# Swapping residues in a minibinder against a CinA family protein

The surface that the binder covered on its target, a CinA family protein from *Corynebacterium variabile*, centered on an exposed strand flanked by helices and loops. It offered backbone groups for hydrogen bonding, a nonpolar patch rich in leucine, several serines and a few charged side chains.

Target sequence: MARRNGAYVAVAESATGGRISSRLAAVPESSDWFLGAVVSYRTSVKQDLLGVAPGPVISREAVTAMVEGVCRLTGAESAVAVSGSAGPHEQEGQPAGTVWIAVSVDHRVRSEKKHCDGEPEEVLVATEKRALEFLVEEMEREARQ

Starting binder, 72 residues: MKFKKFKYDPSNPIHQEVWKKFESFPKYERILDSMKENGDELILKLVLPLDGKVYRVYYDKDEKTFYIEVEE

The predicted pose of the binder on its target:
Amino acid sequence: MARRNGAYVAVAESATGGRISSRLAAVPESSDWFLGAVVSYRTSVKQDLLGVAPGPVISREAVTAMVEGVCRLTGAESAVAVSGSAGPHEQEGQPAGTVWIAVSVDHRVRSEKKHCDGEPEEVLVATEKRALEFLVEEMEREARQ
Amino acid sequence: MKFKKFKYDPSNPIHQEVWKKFESFPKYERILDSMKENGDELILKLVLPLDGKVYRVYYDKDEKTFYIEVEE
Repeated sequence: MARRNGAYVAVAESATGGRISSRLAAVPESSDWFLGAVVSYRTSVKQDLLGVAPGPVISREAVTAMVEGVCRLTGAESAVAVSGSAGPHEQEGQPAGTVWIAVSVDHRVRSEKKHCDGEPEEVLVATEKRALEFLVEEMEREARQ
Repeated sequence: MKFKKFKYDPSNPIHQEVWKKFESFPKYERILDSMKENGDELILKLVLPLDGKVYRVYYDKDEKTFYIEVEE
């Protein structure tokens, strides 16, 4: 994981309520590279602070804006952002368990849509696990270049 | 997860370190203004280098003050 100067990480969370940042914080020596997290429960925060355009927040465009925004706000070189619905109800026409995840490493953004089966808690656990895996995968990809 | 809730106290050495890390963000003032506008709908989480603990920072619009919560 990022352990040296210049490899700082930030998180932008909504539906996960800070769970991703808590898992990162539990890693030994996380204070050396983990800058922090912006946890937003309101669409206006996503729009005004993170740069999400008006429109759906469960979308590629929204999560891309979130990951770019948290990098801009905190100065992090890498970040992960999550936007989605844990349920039990659908949101924005998306089934419960629909999430978007974006990762930025050195200003290169990738994103994916994931459907997580199960109860809201199971969706949250699956989401945080995948978000962290995705971040690590992209950091490893960048390191090979 | 349990949090100990404290009003922000600028004379508290731990709170000073939390705020110092927050102030180091390039867009500190933009984040600060948004926190005052949005209250607990916007939470900033930080890990302090000093003790490795996670702190949650948010504004209480009713009391018009910041709170700092530590994860235990």

All structures and outcomes here were predicted by a model, and none was checked experimentally. In each round, a script made swaps in the binder's parent sequence, meaning the best design so far, and the variant was compared with that parent.

## Round 1: Ile31→Leu and Lys45→Asn

Ile31, in the binder's second helix, rested against target Leu73. Lys45, in its second strand, hydrogen-bonded to target Gly18, Ser21 and Ser22, touched Val39 and paired backbones with Ala37.

In silico, the swaps left affinity about unchanged, and the parent sequence stayed. Leu31 moved to target Leu49, while Asn45 kept only Ser21 and Ala37. The lysine's extra hydrogen bonds seemed dispensable, although a new contact between binder Pro49 and target Ser31 may have compensated.

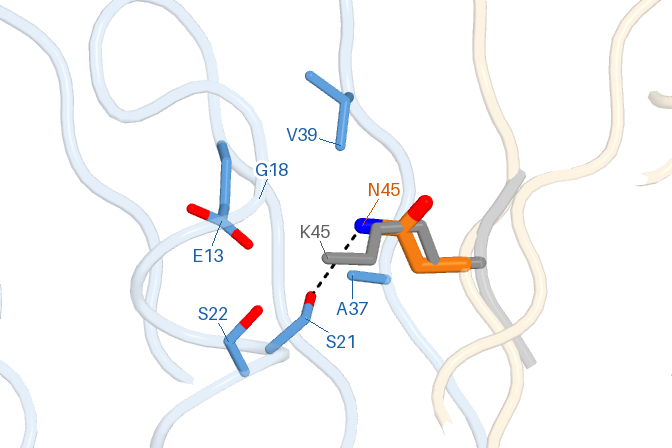
Lys45→Asn, with the old side chain gray, the new one orange, and target residues including Gly18, Ser21, Ser22 and Ala37 blue. Here and below, any dashes link polar atoms that lie close in one sampled model; the text counts only contacts that most of the models share.

## Round 2: Glu69→Asp and Glu71→Leu

Both positions lay in the binder's fourth strand. Glu69 had no lasting target contact, while Glu71 hydrogen-bonded to target Ser22.

In this model, the pair appeared to leave binding no better or worse, and it was dropped. Neither new residue engaged the target, suggesting that the serine bond was worth little, as is common where water competes.

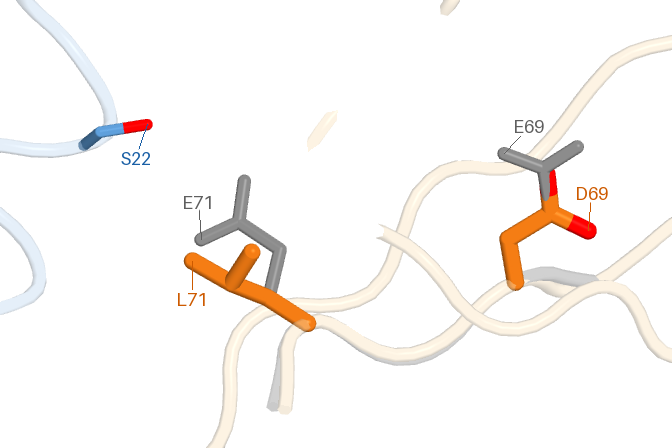
Glu71→Leu and Glu69→Asp, shown with target Ser22.

## Round 3: Arg30→Glu and Ile43→Val

Arg30, in the second helix, hydrogen-bonded to the backbone of target Asp48. Ile43, in a binder loop, paired backbones with target Val39.

The swaps were predicted to make the binder more potent, and both entered the parent sequence. Glu30 formed a salt bridge with target Arg72 and lay against Leu49 and Leu73, while Val43 kept the backbone bond. Placing a negative charge near the target's arginine was the likelier explanation, though neither swap was tested alone.

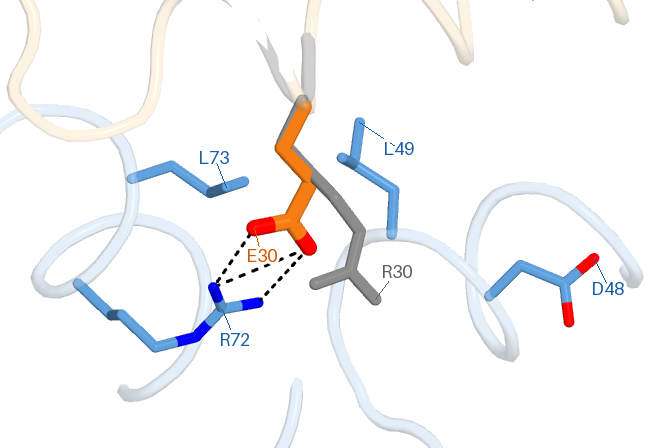
Arg30→Glu with target Asp48, Leu49, Arg72 and Leu73.

## Round 4: Glu41→Asp and Val43→Leu

Binder loop residue Glu41 paired backbones with target Tyr41 and touched Arg42. Val43 held the backbone bond to target Val39.

With these swaps, the computed interaction was essentially unaffected, so the parent stood. Both backbone bonds survived, Asp41 gained a salt bridge to target Arg42, and Leu43 leaned on Val39. The cost of stripping water from the charges may have canceled the bridge's benefit.

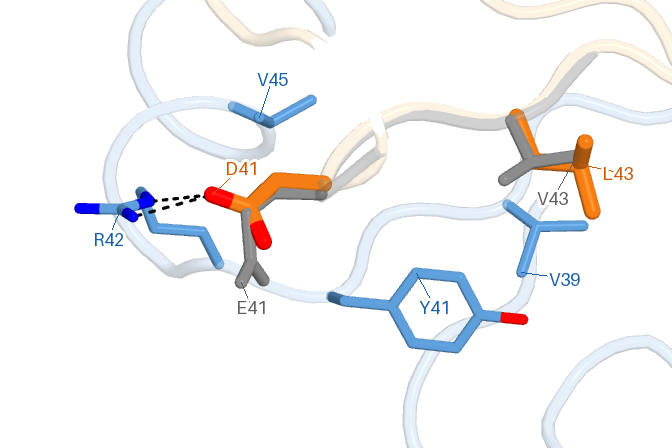
Glu41→Asp and Val43→Leu with target Val39, Tyr41, Arg42 and Val45.

## Round 5: Ile31→Tyr and Glu71→Pro

In the parent, Ile31 touched target Leu73, and Glu71 bonded to target Ser22.

Applied to that sequence, the swaps disfavored predicted binding and were discarded. Tyr31 reached target Val38 and Leu49 instead, and Pro71 made no lasting contact. A bulky, polar-tipped ring may have suited the nonpolar patch poorly, or proline may have disturbed the binder's fourth strand.

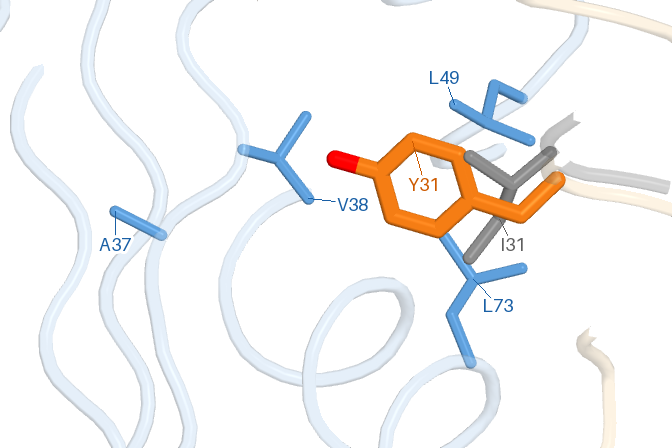
Ile31→Tyr with target Ala37, Val38, Leu49 and Leu73.

## Round 6: Lys27→Asp, Ile31→Leu, Glu41→Pro and Lys45→Ser

Binder loop residue Lys27 touched target Arg72 and paired backbones with Leu73, which binder Ile31 also contacted. Glu41 and Lys45 made backbone bonds to target Tyr41 and Ala37, respectively.

Predicted binding went sharply downward, and the parent was retained. Asp27 gained a salt bridge to target Arg72 and Leu31 moved to Leu49, but Pro41 lost contact and Ser45 held only a backbone bond to Val39. Disrupted pairing along the target strand was a plausible cause, since proline has no amide hydrogen to donate.

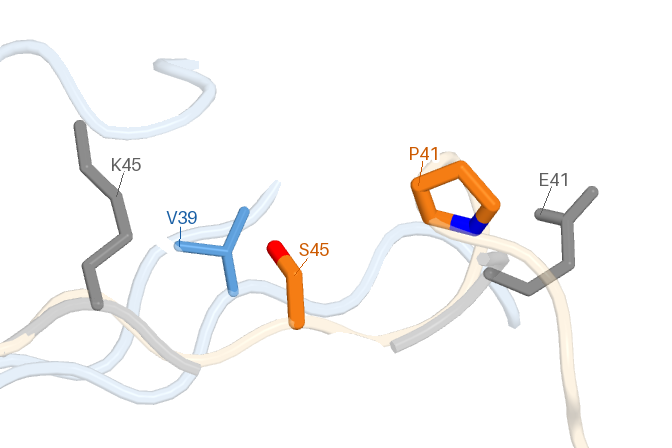
Lys45→Ser and Glu41→Pro with target Val39, the old binder laid onto the new pose.

## Round 7: Lys21→His, Phe25→Leu, Pro26→Asn and Asn38→Gly

Lys21, in the binder's first helix, bonded to the backbone of target Phe34 and touched Leu35. In the following loop, Phe25 covered target Leu35 and Thr74, and Pro26 met Thr74 and Gly75. Asn38, in the second helix, touched target Val45.

In silico, affinity fell steeply, and nothing was kept. Asn26 added hydrogen bonds to the target backbone, but His21 only grazed Leu35, Leu25 retained just Thr74, and Gly38 scarcely reached Val45. Losing so much packing at once, perhaps with added flexibility, probably outweighed the new bonds.

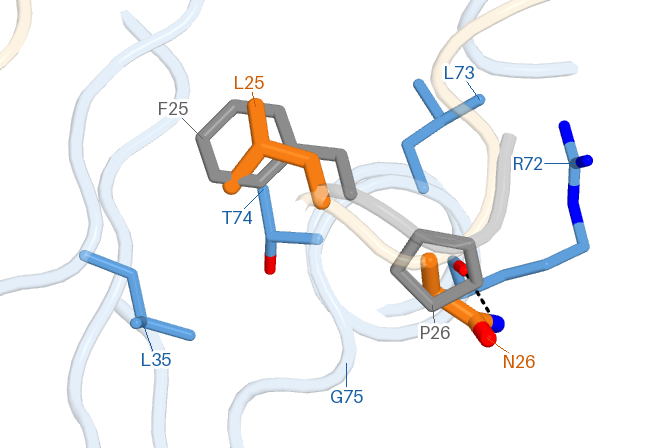
Pro26→Asn and Phe25→Leu with target Leu35 and Arg72 through Gly75.

## Round 8: Tyr8→Phe and Lys45→Phe

Tyr8 sat in a binder loop without lasting target contact. Lys45 bonded to target Gly18, Ser21 and Ala37 and touched Val39.

In this model, the swaps appeared to improve binding, and both were carried forward. The binder shifted: Phe45 lay against target Val39 and paired backbones with it, while binder Val43 now paired with Tyr41 and binder Val47 with Ala37. The pairing had slid by two residues, and binder Lys21 let go of target Phe34 and Leu35. Phe45 probably favored this arrangement, although Phe8, still off the interface, could have contributed indirectly.

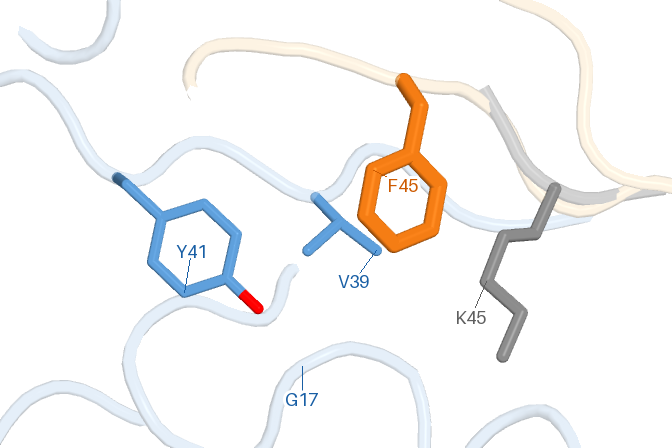
Lys45→Phe with target Gly17, Val39 and Tyr41, the old binder laid onto the new pose.

## Round 9: Phe45→Val and Val47→Ile

Along the binder's second strand, Phe45 covered target Val39, and Val47 touched target Ser21 and Ala37.

The variant was predicted to be about as potent as the parent, which stayed. Val45 kept its backbone bond but lost its packing against target Val39, which Ile47 now reached. One side chain may have made up for the other.

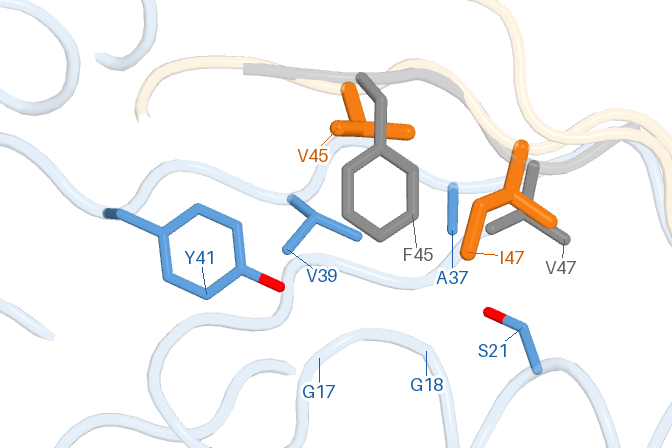
Val47→Ile and Phe45→Val with target residues including Ser21, Ala37 and Val39.

## Round 10: Phe3→Trp, Lys5→Glu, Lys27→Gly and Val54→Ala

Phe3 and Lys5, in the binder's first strand, had no stable target contacts. Lys27 lay against target Arg72 and Leu73, and Val54, in the third strand, touched target Ala25.

Under these swaps, the modeled interaction was little affected, and none was adopted. Trp3 brushed target Ser22, Ala54 settled against it, and Glu5 stayed clear. Gly27 preserved the backbone bond to target Leu73, suggesting that this position worked mainly through its main chain.

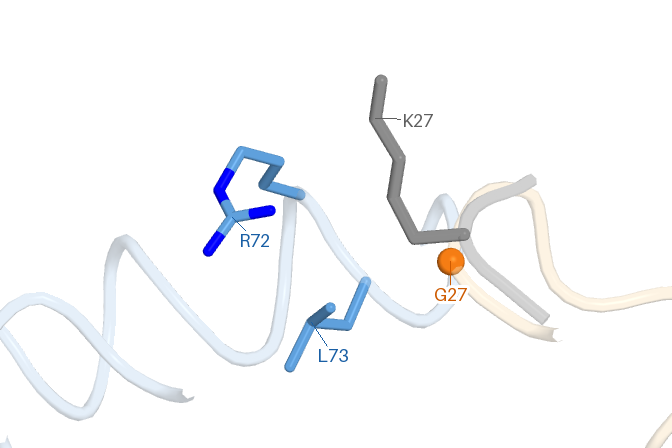
Lys27→Gly with target Arg72 and Leu73.

## Round 11: Leu42→Phe and Phe45→His

Binder loop residue Leu42 only grazed target Tyr41, while Phe45 was paired with target Val39.

Applied to the parent sequence, the swaps disfavored computed binding and were dropped. The pose moved again. Phe42 contacted target Val38, Ser40, Val45 and Leu49, and His45 bonded to Ser21 and Ala37, much as lysine had. Binder Val43 lost target Tyr41 and Arg42. A return toward the earlier pairing may have cost more than the added contacts supplied.

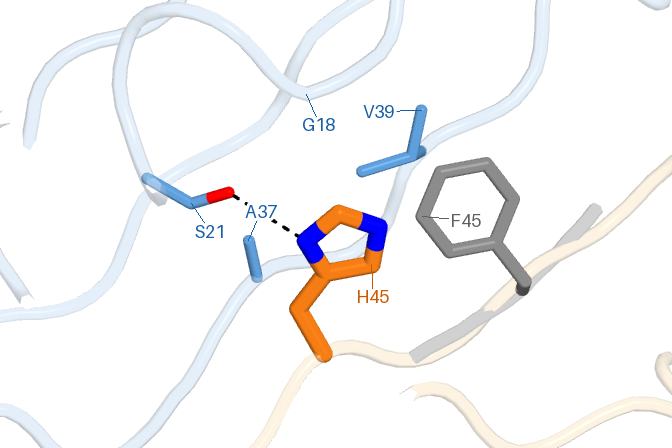
Phe45→His with target Gly18, Ser21, Ala37 and Val39, the old binder laid onto the new pose.

## Round 12: Lys27→Gly and Glu71→Leu

Lys27 still touched target Arg72 and Leu73, whereas Glu71 now scarcely reached target Ser22.

The predicted direction for binding was downward, so the parent remained. Gly27 kept its backbone bond and Leu71 made no lasting contact, but the binder shifted, separating its Val43 from target Tyr41 and Arg42. Each swap had appeared in a neutral variant before, and their local contacts did not explain this movement.

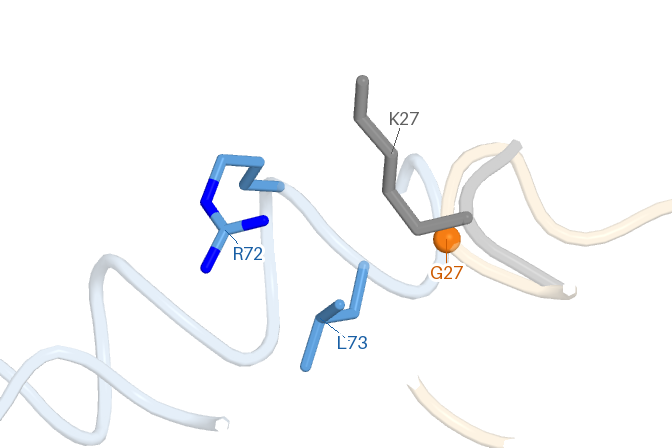
Lys27→Gly beside target Arg72 and Leu73.

## Round 13: Leu42→Lys and Val54→Ala

Leu42 made marginal contact with target Tyr41, and Val54 rested on target Ala25.

In silico, the swaps raised affinity, and both joined the parent sequence. Lys42 still only skimmed target Tyr41, while Ala54 met target Ser22 as binder Met1 left it. These contacts offered no clear explanation for the gain.

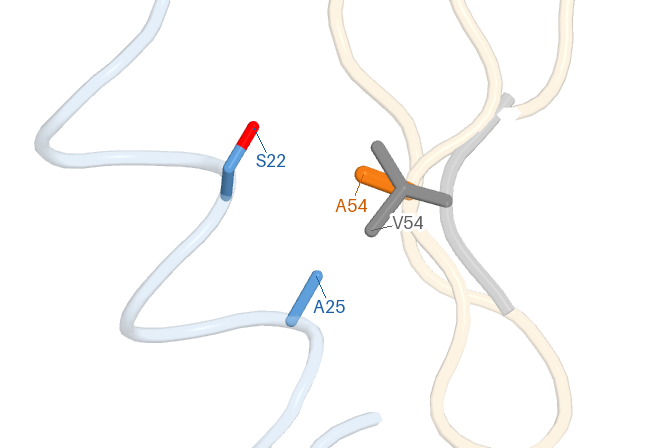
Val54→Ala with target Ser22 and Ala25.

## Round 14: Phe25→Leu, Lys27→Gly, Met35→Leu and Glu41→Pro

Phe25 covered target Leu35 and Thr74, and Lys27 touched target Arg72 and Leu73. Neither Met35, in the binder's second helix, nor Glu41 had a lasting target contact.

In this model, the variant appeared better at binding and became the parent. Leu25 kept target Thr74, Gly27 kept its backbone bond, binder Leu35 stayed off the interface, and Pro41 brushed target Tyr41. Binder Glu30 and Leu44 gained contacts with target Leu73 and Ser40, respectively. No single swap could be credited, but unlike in round 6, position 41 had no backbone bond to the target to lose, which may have made proline acceptable.

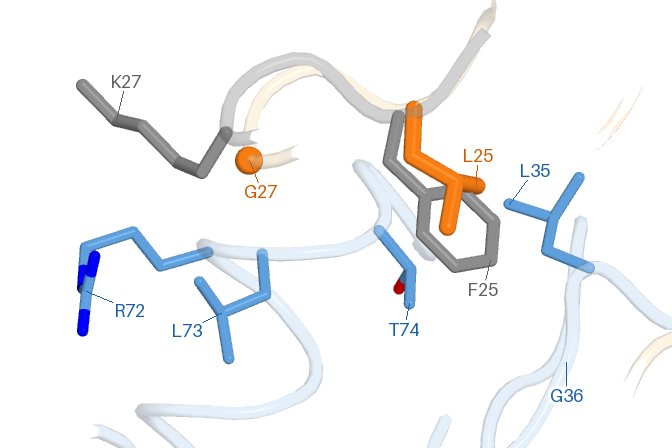
Phe25→Leu and Lys27→Gly with target Leu35, Gly36, Arg72, Leu73 and Thr74.

## Round 15: Ser34→Leu and Val47→Ile

Ser34, in the second helix, touched target Leu49. Val47 lay against target Ser21 and Ala37.

The swaps were predicted to make the binder less potent and were set aside. Leu34 still met target Leu49, while Ile47 kept its backbone bond but traded packing against Ala37 for Gly18 and Val39. Crowding was possible at either site, since Ile47 had been tolerated in round 9 beside the smaller Val45.

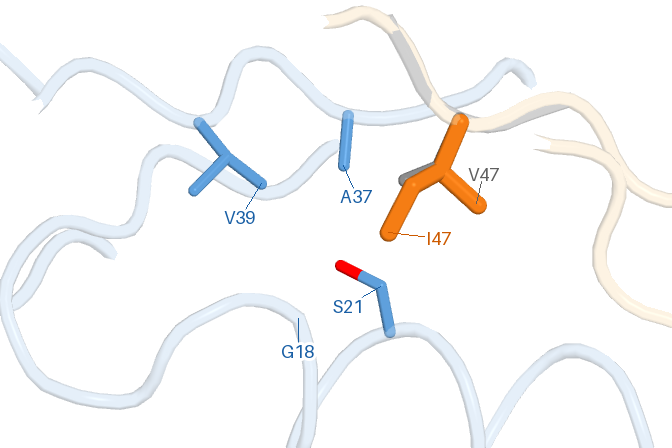
Val47→Ile with target Gly18, Ser21, Ala37 and Val39.

## Round 16: Lys42→Glu and Phe45→Pro

Lys42 lightly touched target Tyr41, and Phe45 held target Val39 through both backbone and side chain.

With these swaps, the modeled interaction was strongly disfavored, and the parent stood. Both new residues kept the old contacts, though binder Leu44 lost target Ser40. That small change hardly explained so large a drop. Proline may have strained the strand, or the charge reversal may have mattered.

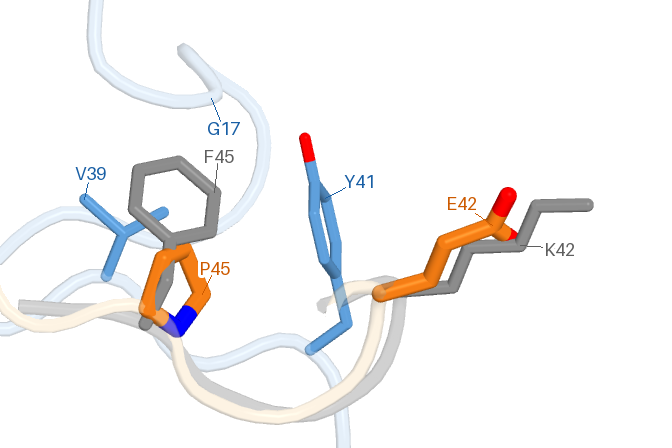
Phe45→Pro and Lys42→Glu with target Gly17, Val39 and Tyr41.

## The resulting design

The best design came from round 14 and carried Tyr8→Phe, Phe25→Leu, Lys27→Gly, Arg30→Glu, Met35→Leu, Glu41→Pro, Leu42→Lys, Ile43→Val, Lys45→Phe and Val54→Ala. It was predicted to bind far better than the starting binder, with a confidently modeled interface.

Final sequence: MKFKKFKFDPSNPIHQEVWKKFESLPGYEEILDSLKENGDPKVLFLVLPLDGKAYRVYYDKDEKTFYIEVEE

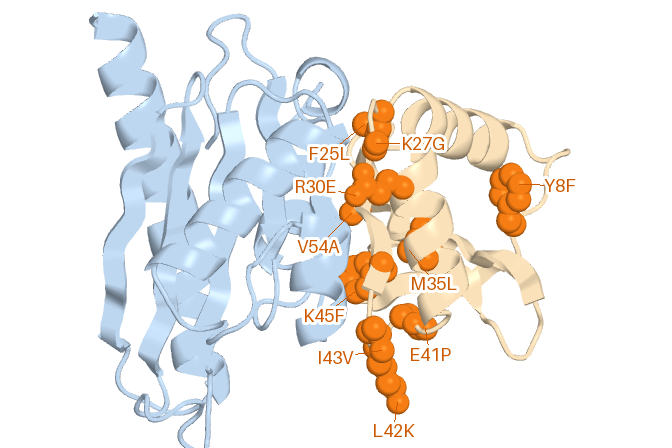
The final complex, with the target pale blue, the binder pale orange and side chains that differ from the start as orange spheres.

## What this target wanted from a binder

The predictions favored backbone pairing along the target's exposed strand, with binder Val43, Phe45 and Val47 opposite target Tyr41, Val39 and Ala37. Nonpolar side chains suited this stretch, and at positions 45 and 47, phenylalanine with valine did about as well as valine with isoleucine. Alongside, binder Leu44 covered target Ser40, Val45 and Leu49, Pro49 met target Ala25, Ser31 and Phe34, and Arg56 bonded to the backbone of target Gly17.

On the neighboring patch, they favored an acidic binder Glu30 facing target Arg72, aliphatic Ile31 against Leu73 and small Ser34 against Leu49. Nonpolar binder Leu25 and Pro26 covered target Thr74, while position 27 needed no side chain to bond with target Leu73.

Variants with a polar residue or proline replacing Phe45, extra bulk at binder positions 31 or 34, or several packing contacts removed together all had weaker predicted binding, though each involved multiple swaps. Overall, the predictions favored preserving the strand pairing and its nonpolar packing over simply adding hydrogen bonds or salt bridges.